Target, the regulatory protein RecX from Gammaproteobacteria: MLELPENYKAIKEACLQYLIRREHSQQELLQKVSAKGFIKQDIIYVIAELIEQGLQSDARFAESYARSRVHKGFGPLRIQAELQQRGVSDCQFNSAVEDIAGSWQALLEQVYSKKYGNEAALDIKEKLKRSRFLQQRGFPNDMVHQLFKQRSL

Starting design, a 71-residue minibinder: DDDEDFEKFLEGLLEYIRKLIEVLGEPGDDEEDREEREFKIETYADRIRMAIKIIRIYAEEQKDEDKEDKD

This is the structural model for those sequences.
Amino acid sequence: MLELPENYKAIKEACLQYLIRREHSQQELLQKVSAKGFIKQDIIYVIAELIEQGLQSDARFAESYARSRVHKGFGPLRIQAELQQRGVSDCQFNSAVEDIAGSWQALLEQVYSKKYGNEAALDIKEKLKRSRFLQQRGFPNDMVHQLFKQRSL
Amino acid sequence: DDDEDFEKFLEGLLEYIRKLIEVLGEPGDDEEDREEREFKIETYADRIRMAIKIIRIYAEEQKDEDKEDKD
């Protein structure tokens, strides 16, 4: 009791209200619960207990986040950057693309076909425009080049 | 206040159960709709499993708090 933060119950309830709606990273919980006016050291204490209980996991967050982004057609470079911004930099998420599309290359082909169809013989201006779009989606330049080569663009 | 918070957690669980029921009842059977349905089903099922775990641990801790009056 004396070791617990005075606001322990309120902090834990706030964290659980976020976690029941979706996975959150440790950094996300710290930021959101701090915005409610709780002391960061108290929040860090509660998050450590949530991790021990298996209620919070950065690895689970990364997988869940990546699944959602892959489903929306985002590539690995963008997903990695977005995870880093949320405090997760060293979690693997390739299983998300394997489950949803089979591979990053297959996802890229799906995204391209959905947006541009099967038009052939693009001029260089259009190729550059499409390449920039796919790279903004987070697909590496070499993958985009391989796609254009395979589609005779 | 504890009952009110518990009801809020139950509302979170019920929201995903409703979404799962909705997606199971969607018409259409082309390949894109099937893939979208499968994605939603897996997502909602995973959320339901985690929500149940949250509710179980929360409820267990409320019982322990009610019993812990001898320390």
């Amino acid at each position: 009791m004396l070791e617990l933060p005075e606001n322990y119950k309120a902090i834990k309830e706030a964290c659980l209200q976020y976690l029941i709606r979706r996975e959150h990273s440790q950094q996300e919980l710290l930021q959101k619960v701090s915005a409610k006016g709780f002391i960061k050291q108290d929040i860090i204490y509660v998050i450590a207990e949530l991790i021990e209980q298996g209620l919070q996991s950065d690895a689970r967050f990364a997988e869940s986040y990546a699944r959602s982004r892959v489903h929306k057609g985002f590539g690995p470079l963008r997903i990695q950057a977005e995870l880093q911004q949320r405090g997760v930099s060293d979690c693997q998420f390739n299983s998300a693309v394997e489950d949803i599309a089979g591979s990053w290359q297959a996802l890229l082909e799906q995204v391209y076909s959905k947006k541009y169809g099967n038009e052939a013989a693009l001029d260089i201006k259009e190729k550059l425009k499409r390449s920039r779009f796919l790279q903004q989606r987070g697909f590496p330049n070499d993958m985009v080049h391989q796609l254009f080569k395979q589609r005779s663009l | 206040d504890d009952d009110e918070d518990f009801e809020k957690f139950l509302e979170g669980l019920l929201e995903y159960i409703r979404k799962l029921i909705e997606v199971l009842g969607e018409p259409g059977d082309d390949e894109e709709d099937r893939e979208e349905r499968e994605f939603k089903i897996e997502t909602y099922a995973d959320r339901i499993r985690m929500a149940i775990k949250i509710i179980r641990i929360y409820a267990e801790e409320q019982k322990d708090e009610d019993k812990e009056d001898k320390d």

Two binder helices lay across a mostly helical site. RecX offered a hydrophobic patch of Leu16, Leu19, Ile20 and Leu55, bordered by Lys12, Glu13 and the Arg21–Glu23 stretch, with Arg67 and His71 further along. All structures and binding changes here were computed, and none was confirmed by measurement.

## Candidate 1

The binder received glutamate in place of Asp2, lysine in place of Tyr16, tryptophan in place of Phe39 and tryptophan in place of Ile54. The originals had touched, respectively, RecX's Lys9, Arg21, the Arg67/His71 area and the hydrophobic patch. Predicted binding was greatly reduced, and no reliable pose emerged. Crowding by tryptophan is plausible, but no edit was isolated.

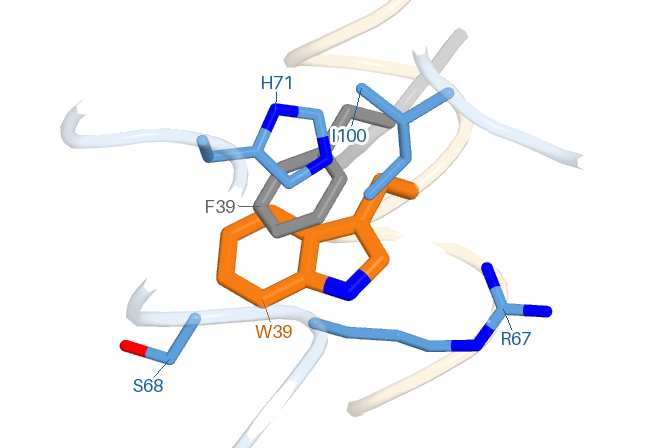
Tryptophan in place of Phe39 near Arg67 and His71, with old side chains gray, new ones orange and RecX residues blue. Each close-up shows one of several predicted models, with close polar atoms joined by dashes; a bond that most other predictions lack is treated as absent in the text.

## Candidate 2

Next came asparagine in place of Asp5, tyrosine in place of Phe9, lysine in place of Glu42 and alanine in place of Ile54. Asp5 had adjoined RecX's Glu13, Glu42 had paired with its Arg67, and Phe9 and Ile54 had covered its Leu16 and Ile20. This candidate was predicted to bind far worse and could not be placed reliably. Lost hydrophobic coverage may have contributed.

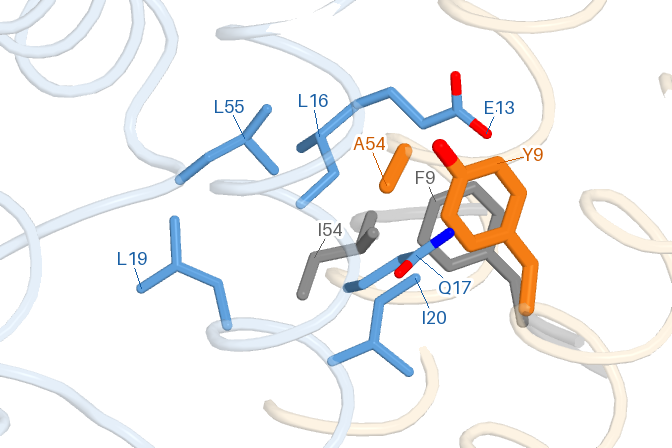
Tyrosine in place of Phe9 and alanine in place of Ile54, beside RecX's Leu16 and Ile20.

## Candidate 3

The only edit was lysine in place of Arg47. That arginine had hydrogen-bonded to RecX's backbone at Leu19 and Ile20, rested against Arg22 and formed a salt bridge with Glu23. The edit was predicted to weaken binding sharply, leaving the pose uncertain. Lysine keeps the charge, so arginine's broad, hydrogen-bonding guanidinium group probably mattered.

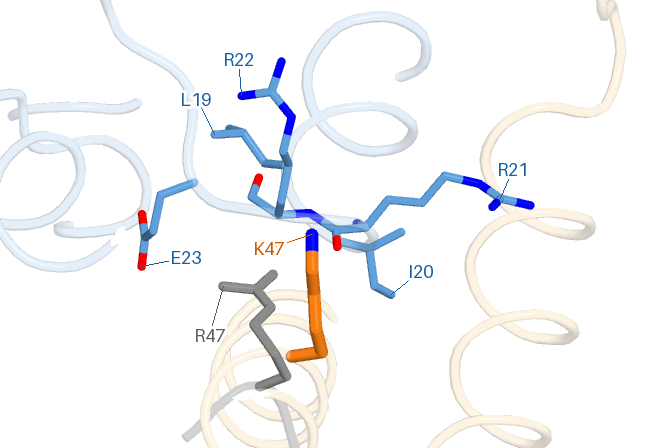
Lysine in place of Arg47, laid onto the earlier pose beside RecX's Leu19–Glu23.

## Candidate 4

This candidate had tyrosine in place of Glu32, threonine in place of Phe39, tryptophan in place of Arg47 and serine in place of Glu61. The glutamates had paired with RecX's Lys114 and Lys12, Phe39 had lain against its His71, and Arg47 had held its backbone. Predicted binding was much reduced, with no dependable pose. Losing Arg47 might suffice, though the other edits cannot be excluded.

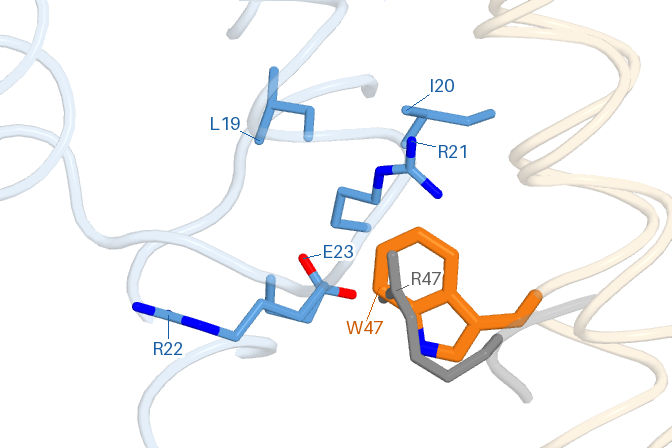
Tryptophan in place of Arg47, near RecX's Leu19–Glu23.

## Candidate 5

Aspartate in place of Arg47 changed the binder's link to RecX's backbone and Glu23. It was predicted to diminish binding severely, and the pose was unresolved. Aspartate cannot donate those hydrogen bonds and would likely repel Glu23.

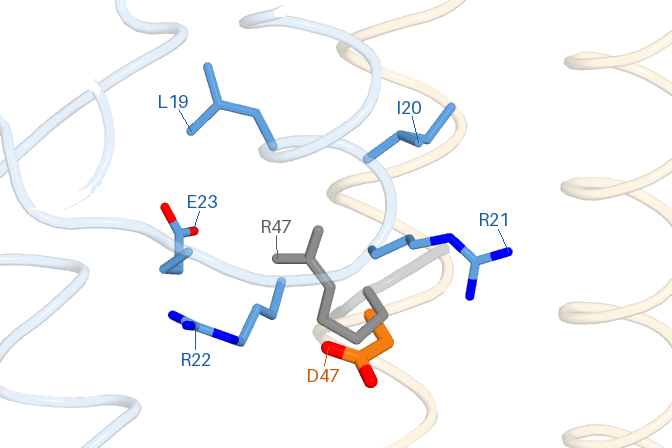
Aspartate in place of Arg47, laid onto the earlier pose beside RecX's Leu19–Glu23.

## Candidate 6

The edits were histidine in place of Phe9, methionine in place of Tyr16, arginine in place of Met50 and tyrosine in place of Ile57. The originals had contacted, in order, RecX's hydrophobic patch, Arg21, Arg60 and Gln53/Leu55. Together the edits were predicted to weaken binding greatly.

Hydrogen bonds did form, from His9 to RecX's Glu13, Tyr57 to its Lys12 and Arg50 to its backbone. However, His9 no longer covered Leu16, Met16 left Arg21, and the binder's Thr43 lost its bond to Arg67. Arg50 may also have competed with Arg47 for the same site.

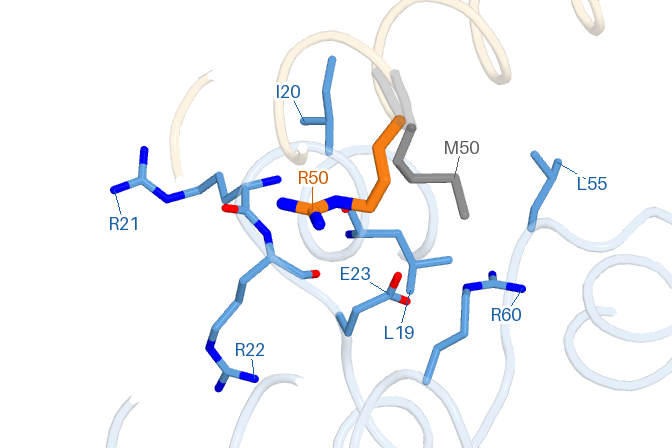
Arginine in place of Met50, with RecX's Leu19–Glu23, Leu55 and Arg60.

## Candidate 7

Here the binder carried lysine in place of Phe9, leucine in place of Tyr16, histidine in place of Phe39 and tryptophan in place of Arg47. The old residues had met RecX's hydrophobic patch, Arg21, His71 and Glu23, respectively. It was predicted to bind much worse, without a trustworthy pose. Removing Arg47 and putting a charge on the patch are both possible causes.

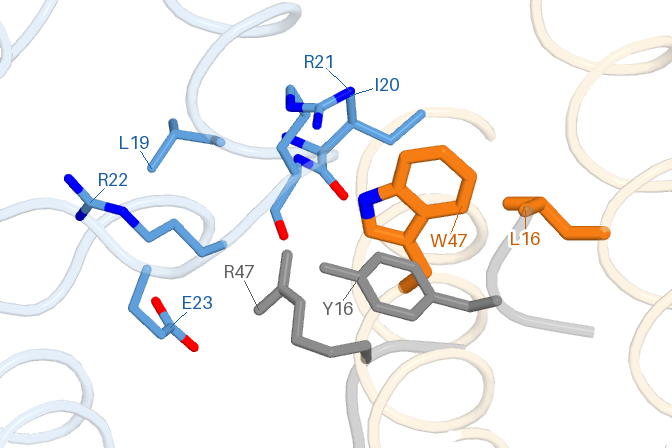
Tryptophan in place of Arg47 and leucine in place of Tyr16, near RecX's Leu19–Glu23.

## Candidate 8

Tyrosine in place of Phe9 added a hydroxyl to a ring lying against RecX's Leu16, Gln17 and Ile20. Predicted binding was reduced. Tyr9 kept those neighbors and hydrogen-bonded to Glu13, but the binder's Thr43 lost its bond to Arg67, and its Ile55 lost contact with Ile20. Accommodating the polar group may have shifted the binder.

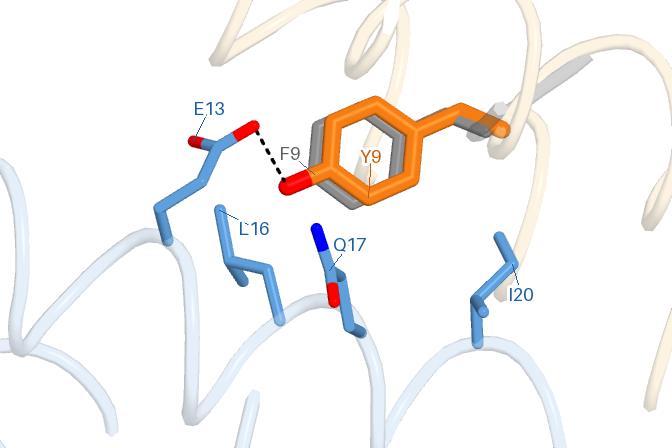
Tyrosine in place of Phe9, among RecX's Glu13, Leu16, Gln17 and Ile20.

## Candidate 9

Valine in place of Gly12 put a side chain on the binder's first helix where there had been no lasting target contact. The edit was predicted to boost binding, and this candidate replaced the starting design as the running best. Val12 settled against RecX's Ile20 and Arg21, probably filling a gap and extending the hydrophobic interface.

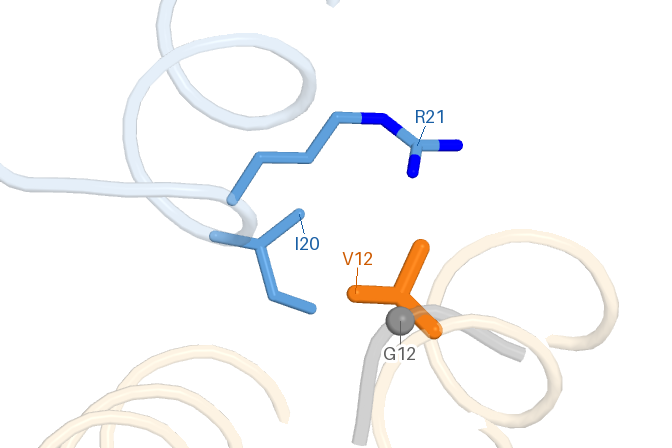
Valine in place of Gly12, beside RecX's Ile20 and Arg21.

## Candidate 10

To the Val12 design were added histidine in place of Tyr16, aspartate in place of Glu36, arginine in place of Glu42 and alanine in place of Asp69. Tyr16 had hydrogen-bonded to RecX's Arg21 backbone, Glu36 had bonded to its His71, and Glu42 had paired with its Arg67. Asp69 had no stable contact. The set was predicted to strengthen binding and became the running best.

His16 bonded to the Ile20 backbone while staying against Arg21. Asp36 kept the His71 bond and also nestled against that residue. Arg42 lay along Arg67 and formed a salt bridge with RecX's Asp99, which may have offset the like charges. Ala69 remained off the interface. No edit can be credited individually.

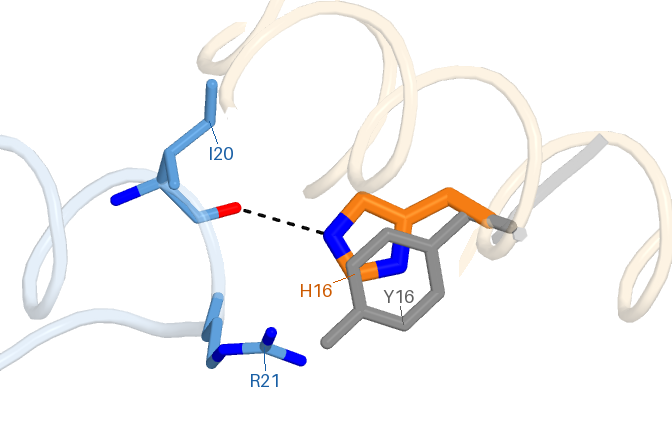
Histidine in place of Tyr16, beside RecX's Ile20 and Arg21.

## Candidate 11

Glutamine in place of Asp71 altered the binder's last residue, which had no persistent target contact. Predicted binding was essentially unchanged, and the edit was not kept. Gln71 also stayed clear of RecX, which likely explains this.

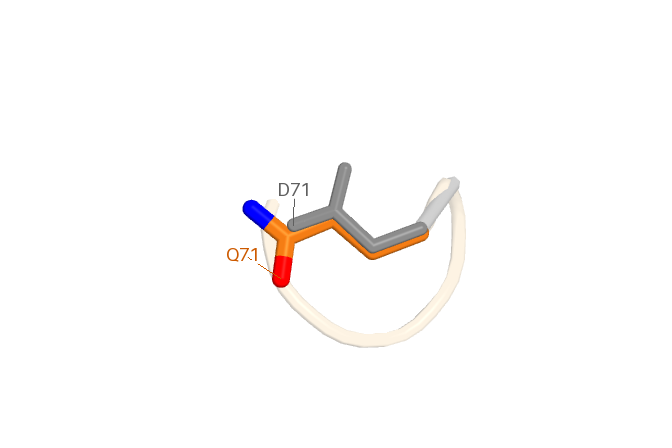
Glutamine in place of Asp71, with no RecX residue close enough to draw.

## Candidate 12

Leucine in place of Phe9 removed the ring facing RecX's Leu16, Gln17 and Ile20. This candidate was predicted to bind about as well as the running best, which retained Phe9. Leucine reached the same residues, suggesting that nonpolar bulk mattered more than aromaticity.

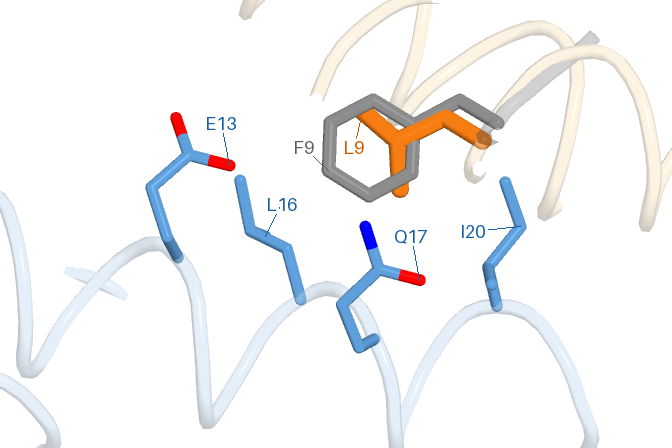
Leucine in place of Phe9, among RecX's Glu13, Leu16, Gln17 and Ile20.

## Candidate 13

This candidate combined glutamine in place of Asp2, alanine in place of Val12, methionine in place of Glu15 and tryptophan in place of Phe39. Asp2 and Glu15 had formed salt bridges with RecX's Lys9 and Arg21. Val12 had touched its Ile20 and Arg21, and Phe39 its Arg67, Ser68 and His71. The combination was predicted to diminish binding and was dropped.

Both salt bridges disappeared, Ala12 reached only Ile20, and Met15 merely grazed Arg21. Trp39 met His71 and Ile100, while both it and the binder's Arg42 lost their packing against Arg67. Looser contact with these RecX arginines is a plausible cause.

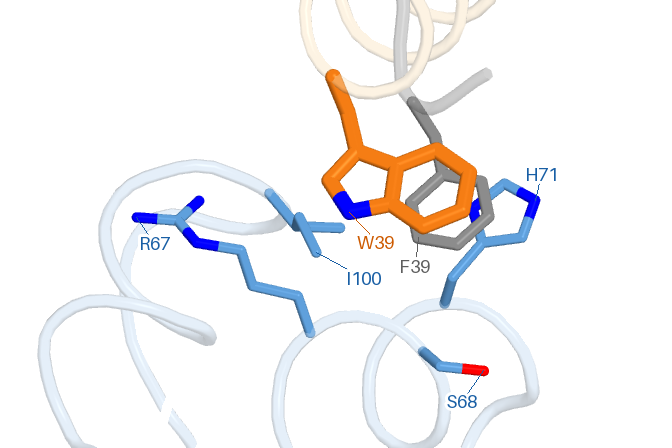
Tryptophan in place of Phe39, with RecX's Arg67, Ser68, His71 and Ile100.

## Candidate 14

Glycine in place of Glu32 removed the binder's salt bridge partner for RecX's Lys114. Predicted binding held roughly steady, and Glu32 stayed. Gly32 made no regular contact, so that bridge probably contributed little, as is common for solvent-exposed pairs.

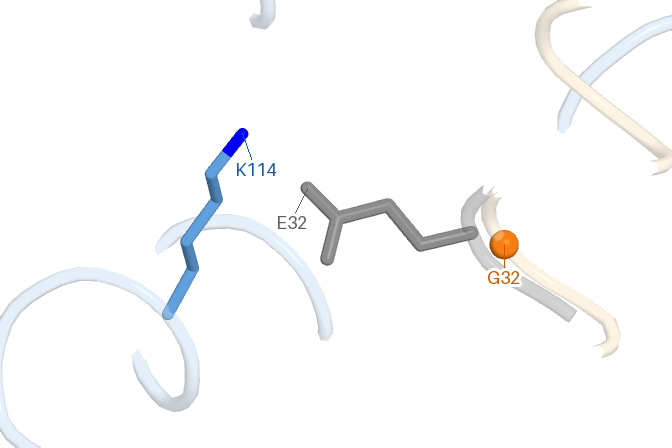
Glycine in place of Glu32, with RecX's Lys114.

## Candidate 15

Valine in place of Ile55 shortened a binder side chain resting on RecX's Ile20. Predicted binding was about the same, and the running best stood. Val55 only brushed Ile20, but neighboring binder residues presumably covered it well enough.

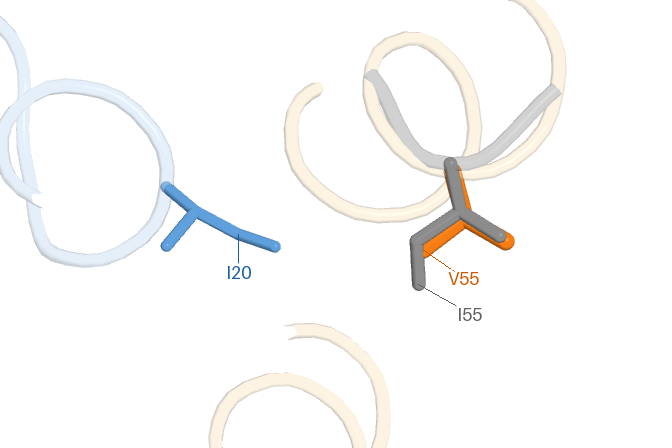
Valine in place of Ile55, near RecX's Ile20.

## Candidate 16

Phenylalanine in place of Tyr58 deleted the hydroxyl of a binder residue that had touched and hydrogen-bonded to RecX's Glu13. Predicted binding hardly changed, and the edit was not adopted. Phe58 lost Glu13 and only skimmed Leu16, suggesting that the bond was dispensable.

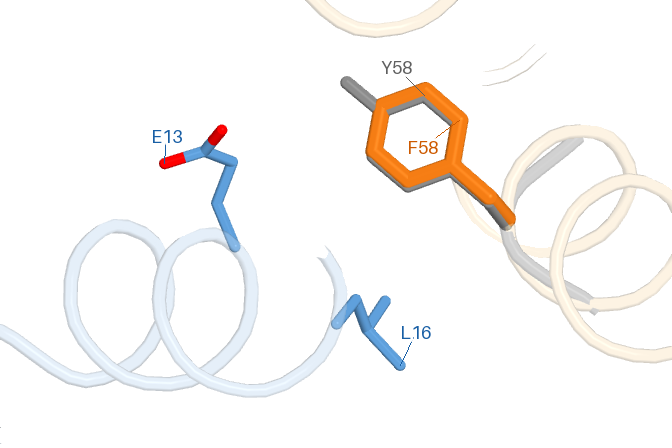
Phenylalanine in place of Tyr58, with RecX's Glu13 and Leu16.

## The overall best

Candidate 10, carrying Val12, His16, Asp36, Arg42 and Ala69, was predicted to bind far better than the starting design, with a confidently modelled interface.

Its sequence: DDDEDFEKFLEVLLEHIRKLIEVLGEPGDDEEDREDREFKIRTYADRIRMAIKIIRIYAEEQKDEDKEAKD

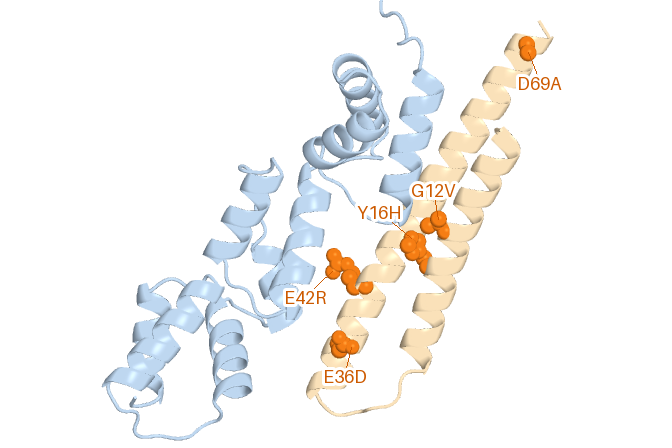
The final complex, with RecX pale blue, the binder pale orange and side chains that differ from the start as orange spheres.

## What RecX wants from a binder

The predictions favored nonpolar coverage of RecX's Leu16, Leu19 and Ile20, supplied mainly by binder positions 9, 12, 51, 54 and 55. Position 9 accepted phenylalanine or leucine but disfavored tyrosine, and position 12 preferred valine to glycine. Ile54 seemed worth keeping, though it was changed only alongside other edits.

Around that core, the favored design had Glu15 and His16 at RecX's Arg21, Asp36 and Phe39 at its His71, and Arg42 reaching its Asp99. None of these was tested alone. The binder's Glu32 salt bridge and Tyr58 hydrogen bond each appeared optional.

The predictions argued against replacing the binder's Arg47, even with lysine. That evidence came from the starting design, however, and Arg47 showed no steady target contact in the final model. They also disfavored adding polar groups at position 9, even when a new hydrogen bond resulted.